# Editing a nanobody against a helical face of PhoU

The surface this nanobody covers is mostly helical, a stretch of nonpolar side chains mixed with charged ones and bordered by loops. It belongs to PhoU, the phosphate-specific transport system accessory protein from Bacillota. None of these binders has been made or assayed, and all structures and outcomes are computed.

Target sequence: MVRHAFDVSLENLNLDLVRMASAVEKSIDQSILALKNKDIELAKKVVEEDDIIDDMNAEIEAKCIRLIATQQPLAKDLRLITSILKMITDLERIADQSADISELMLNIREEDYIKPLIDVPKAAEVAREMVKEAIDAYVNKDVELAKKVCKKDEIVDEYYETILMDLKNLMKKNPDNIEQGIILIQVAKYIERISDHATNLAEWVIYIITGKHETLNF

Starting nanobody: QWQLVESGGGLVQAGGSLRLSCTASGFTTPIFFRGWYRQTAGNEREWVAFILRSGELDYADSVEGRFTISRDNAKNTVYLQMNSLKPEDTAVYYCAALSFDEEIGLLKFYWGQGTPVTVSS

Numbering runs sequentially along each chain and follows no antibody scheme. At the start, the binder's F32 and F33 in CDR1, F50 and L52 in CDR2, and framework residues Y37 and W47 cover the target helix from E61 to T70. Binder R53 and D58 form salt bridges with target E61 and R66, respectively. CDR3 meets the same helix and extends to the target's T82, K86 and Y207.

## F50→N and R53→N

The first mutant combines F50→N with R53→N, and predicted binding is greatly reduced. In the starting design, F50 lies against target R66, A69 and T70, while R53 pairs with target E61. Asparagine offers neither a broad ring nor a charge, which may explain the loss, but the mutant cannot be placed reliably enough to read its contacts. The starting design stays.

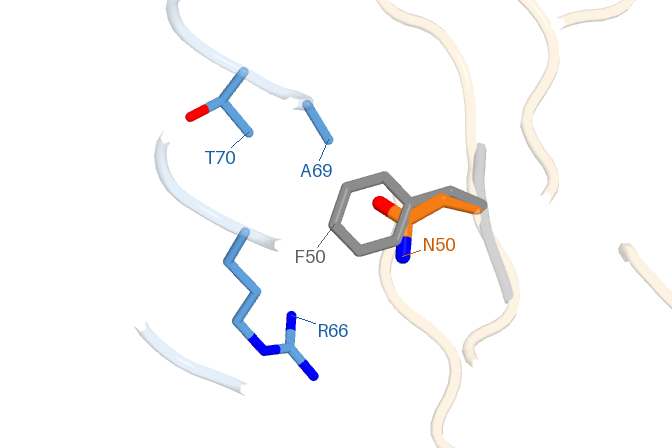
F50→N is overlaid on the earlier design's pose near target R66, A69 and T70, with the old side chain gray, the new one orange and target residues blue. The close-ups each come from a single predicted structure, whose polar contacts are dashed; the description keeps to bonds found in a majority of the models.

## F32→Y and G105→L

Together, F32→Y and G105→L are predicted to boost binding. Y32 keeps the contacts with target E61 and I65 and adds L85. In CDR3, where glycine only grazed the target, L105 rests against target Y207 and H213 and makes a backbone hydrogen bond to Y207. Binder F100 also gains target W204. Either edit could be responsible, and both are carried forward.

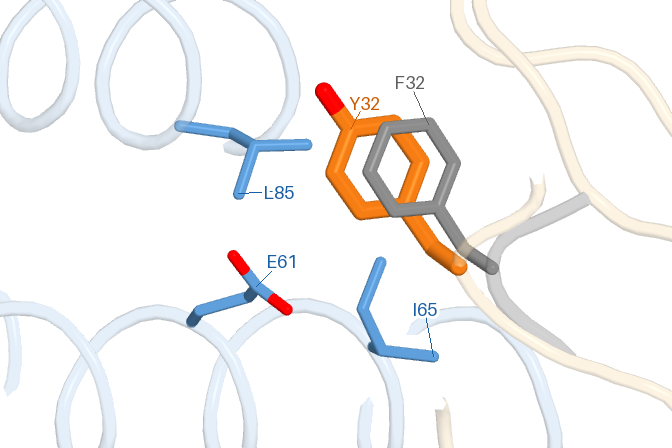
F32→Y is shown with target E61, I65 and L85.

## L107→P

The L107→P mutant is a poorer predicted binder than the best design so far. This CDR3 leucine touches target I68, T82 and L85 and forms a backbone hydrogen bond to T82. Proline trades L85 for L78 and loses the bond, plausibly because its ring constrains the backbone and removes the amide hydrogen. Leucine is retained.

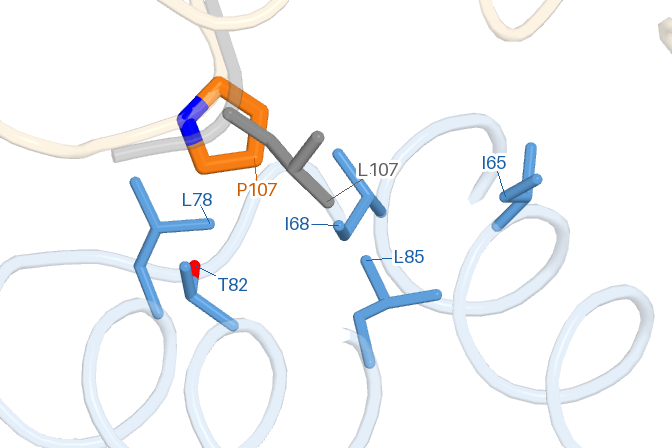
L107→P is shown among target I65, I68, L78, T82 and L85.

## F50→M and L106→F

Predicted binding falls sharply with F50→M and L106→F. M50 still meets target R66 but touches A69 in place of T70. In CDR3, L106 lies against target L78 and R79, whereas F106 keeps only L78. Both replacements are nonpolar, so shape probably matters at one or both sites. Neither is kept.

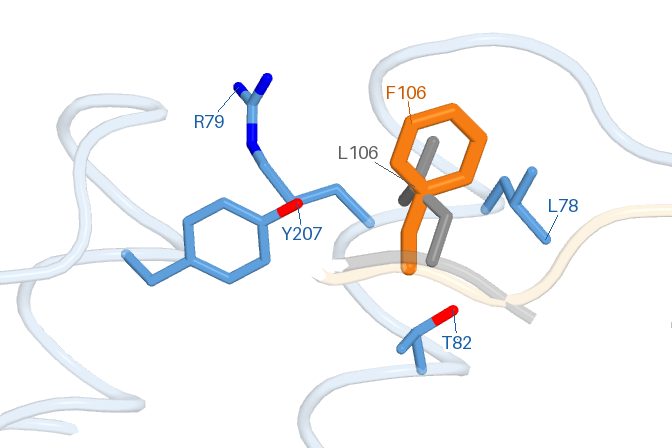
L106→F appears beside target L78, R79, T82 and Y207.

## R53→E and F100→L

Pairing R53→E with F100→L gives a much poorer predicted binder. The first edit breaks the salt bridge and gives position 53 the same charge as target E61. The second replaces a CDR3 ring spanning target T82, K86 and W204 with a leucine that finds no stable contact. Either loss could be costly, and the pair is discarded.

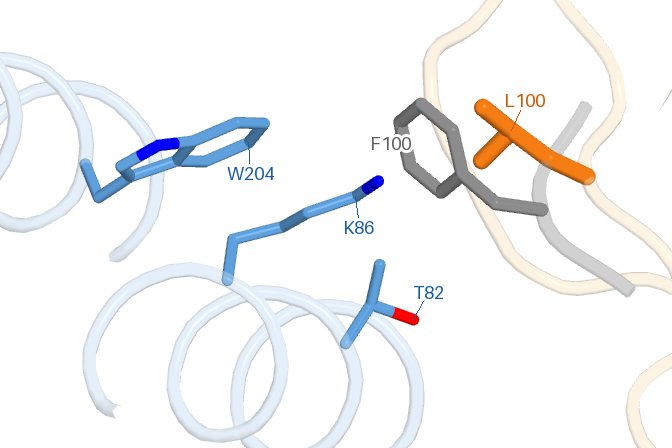
F100→L is shown with target T82, K86 and W204.

## L105→P and L107→P

With L105→P and L107→P, predicted binding is strongly reduced. P105 touches target W204 and F218 instead of Y207 and H213, and P107 again gives up target L85. The backbone hydrogen bonds to target Y207 and T82 both disappear, suggesting that this loop relies on its main chain as well as its side chains. Both prolines are dropped.

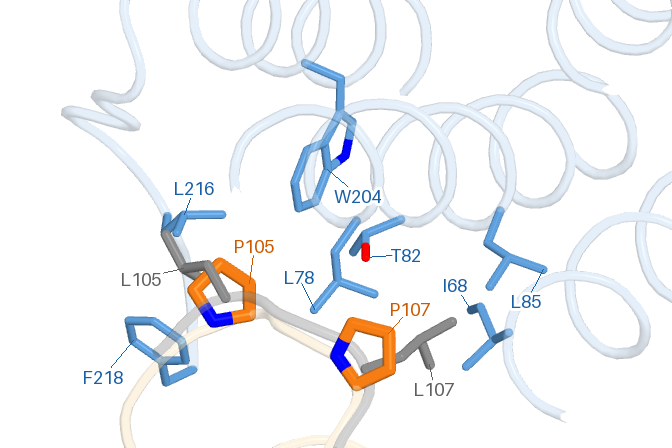
L105→P and L107→P appear with target I68, L78, T82, L85, W204, L216 and F218.

## L57→I and L105→V

The mutant carrying L57→I and L105→V is a better predicted binder. Position 57 in CDR2 goes from brushing target R66 to having no steady contact. V105 preserves the contact and backbone bond with target Y207 and exchanges H213 for W204 and L216, a more nonpolar setting that should suit valine. Binder D58 also settles against target R66. The two edits' effects cannot be separated, and both join the best design so far.

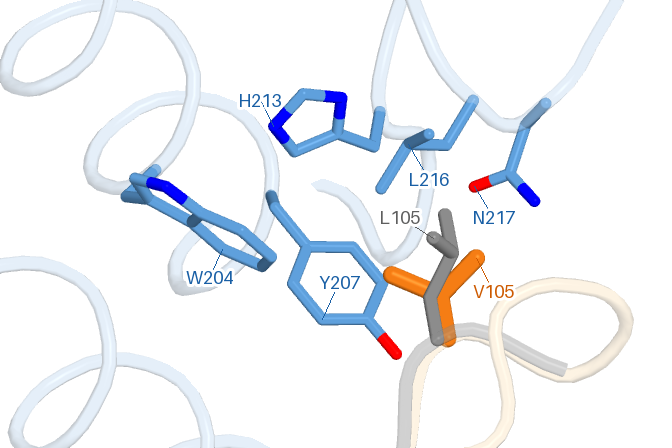
L105→V is shown near target W204, Y207, H213 and L216.

## F33→M

On its own, F33→M improves predicted binding. The CDR1 phenylalanine touches target I65 and A69, while methionine touches only I65, and binder F109 now reaches A69. A flexible chain may let neighboring residues fit better than the rigid ring does, although the contacts do not establish this. M33 is carried forward.

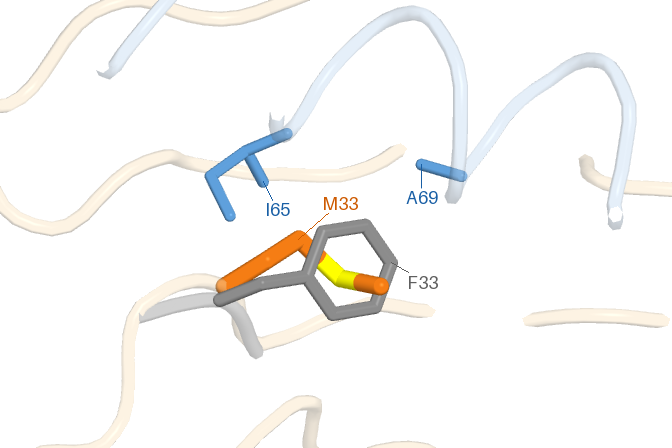
F33→M appears beside target I65 and A69.

## V105→F

Predicted binding is essentially unchanged by V105→F. The ring gives up target W204 and L216 for H213 but keeps both the contact and the backbone bond with Y207. The exchange seems roughly even, and valine stays.

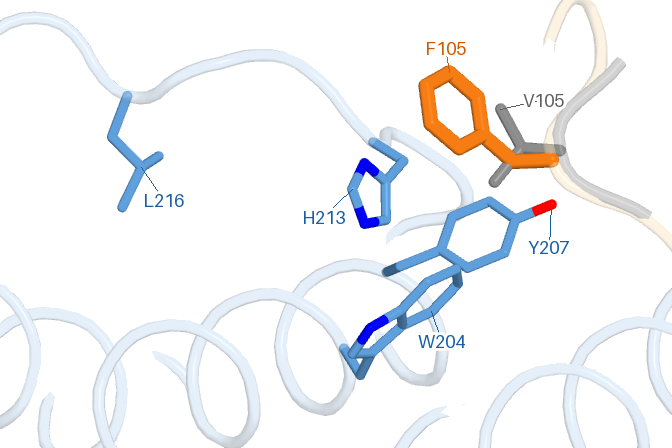
V105→F is shown with target W204, Y207, H213 and L216.

## L98→K

The edit L98→K is predicted to diminish binding greatly. L98, in CDR3, sits against target I65 and I68. Lysine keeps only I68, and binder F109 loses target A69. Two isoleucines offer nothing to compensate a charge drawn out of water, which is a likely cause. The edit is rejected.

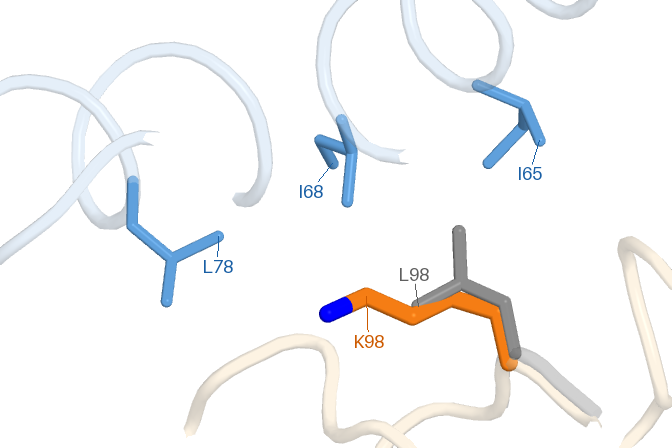
L98→K appears near target I65, I68 and L78.

## E56→D and L98→D

Combining E56→D and L98→D also yields a far poorer predicted binder. In CDR2, the shorter D56 loses the salt bridge that E56 makes with target R66. D98 only skims target I65 and I68. This fits a need for nonpolar character at position 98, though the broken salt bridge may share the blame. Neither edit is kept.

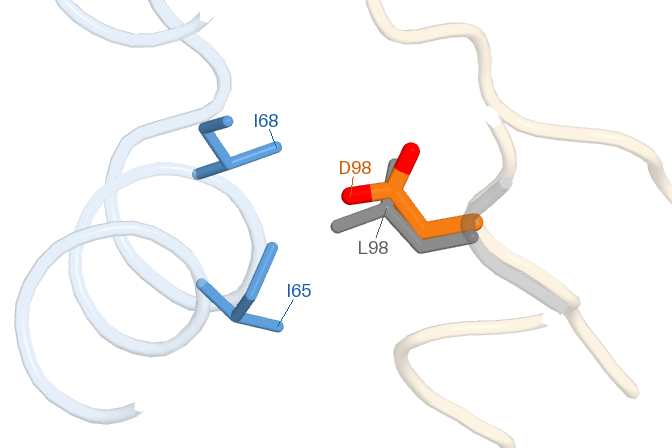
L98→D is shown with target I65 and I68.

## V105→I

The V105→I mutant leaves predicted binding about where it was. Isoleucine reproduces valine's contacts with target W204, Y207 and L216, including the backbone bond. Its extra carbon apparently adds little, so the best design so far keeps valine.

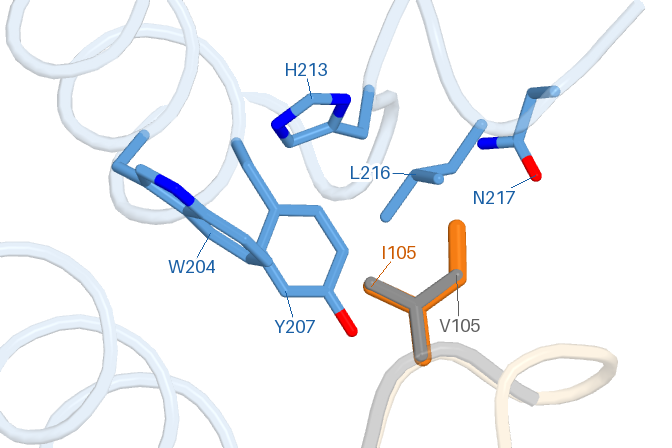
V105→I appears among target W204, Y207, H213 and L216.

## Y32→K and F100→A

Predicted binding is reduced when Y32→K accompanies F100→A. K32 forms a salt bridge with target E61, but binder R53 loses its own, so one ion pair merely replaces another. Alanine holds none of F100's contacts with target T82, K86 and W204, and binder V105 loses its hold on target Y207. Binder L106 picks up target T82 and Y207, apparently without making up the difference. Both edits are set aside.

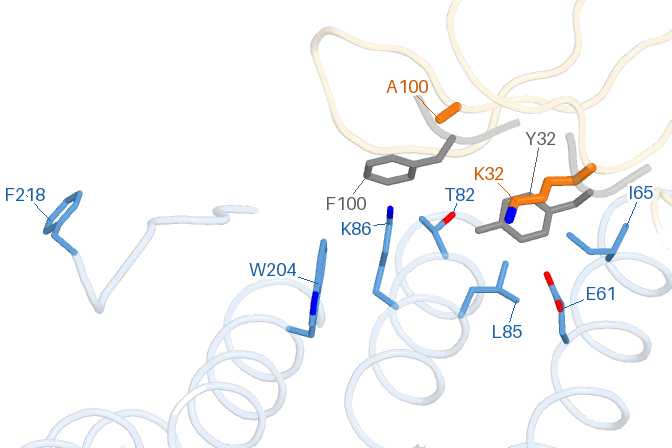
Y32→K and F100→A are shown with target E61, I65, T82, L85, K86 and W204.

## E102→F and L107→H

The CDR3 edits E102→F and L107→H sharply diminish predicted binding. F102 reaches target L85 and K86, where glutamate had no lasting contact. However, the more polar H107 touches only target L78, giving up I68, T82, L85 and the backbone bond. That loss may outweigh the new contacts, or F102 may itself disturb the loop. Neither edit is adopted.

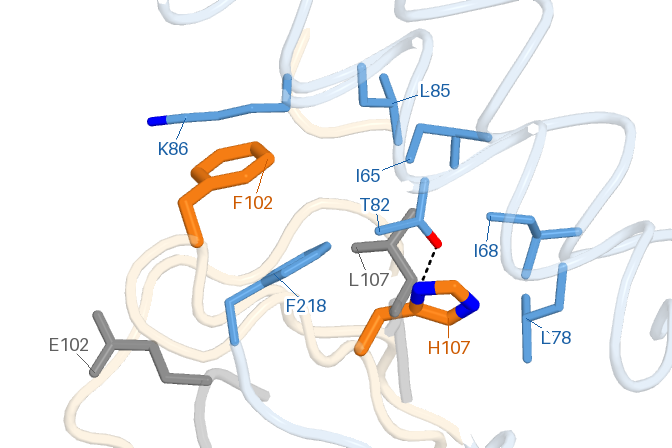
E102→F and L107→H appear with target I68, L78, T82, L85 and K86.

## L106→F

Made alone, L106→F gives a poorer predicted binder. Phenylalanine retains target L78 and R79 and adds Y207, so the contacts do not explain the decline. The earlier pairing with F50→M cost more, which hints that methionine was also unfavorable, although the parent designs differ. L106 stays.

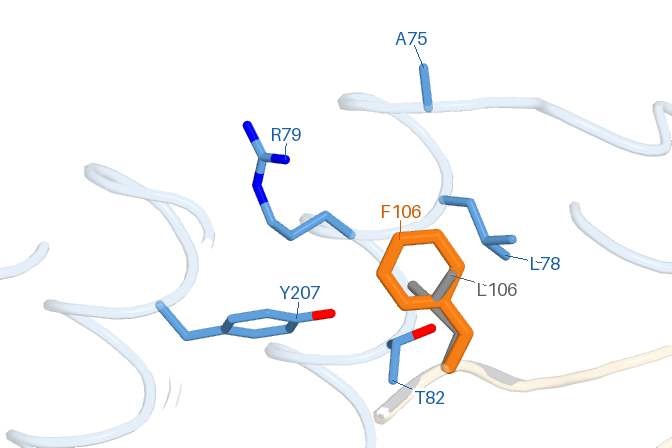
L106→F is shown near target A75, L78, R79, T82 and Y207.

## The design with F32→Y, F33→M, L57→I and G105→V

The best design overall carries F32→Y, F33→M, L57→I and G105→V. It is a far better predicted binder than the start, and its interface is modelled with confidence.

Final nanobody: QWQLVESGGGLVQAGGSLRLSCTASGFTTPIYMRGWYRQTAGNEREWVAFILRSGEIDYADSVEGRFTISRDNAKNTVYLQMNSLKPEDTAVYYCAALSFDEEIVLLKFYWGQGTPVTVSS

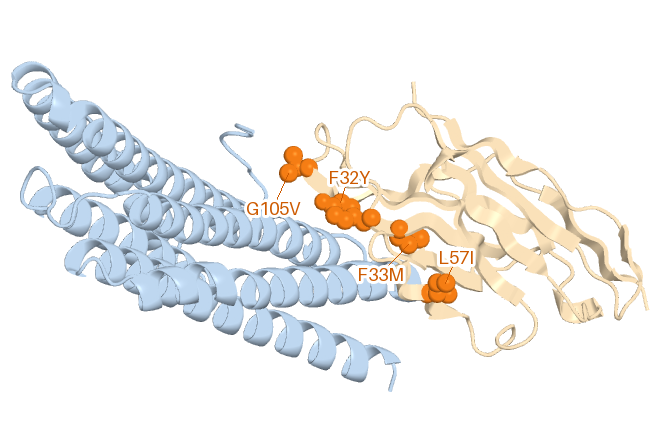
The final complex is shown with the target pale blue, the binder pale orange and the side chains that differ from the start as orange spheres.

Against this face of PhoU, the predictions favor a nonpolar center, with binder L98 on target I65 and I68, and binder L107 on target I68, T82 and L85. Around it they favor aromatic rings at binder positions 32, 50 and 100, though that evidence comes from paired edits. Larger is not always better: methionine is preferred to phenylalanine at binder position 33, as is leucine at 106. Binder position 105 accepts valine, isoleucine or phenylalanine, each of which keeps the backbone bond to target Y207.

The favored design also matches the target's charges, placing binder R53 opposite target E61, and binder E56 and D58 opposite target R66. The predictions argue against giving up those pairs, putting a charge at binder position 98, shrinking F100, or introducing residues such as proline that cost CDR3 its backbone hydrogen bonds to the target.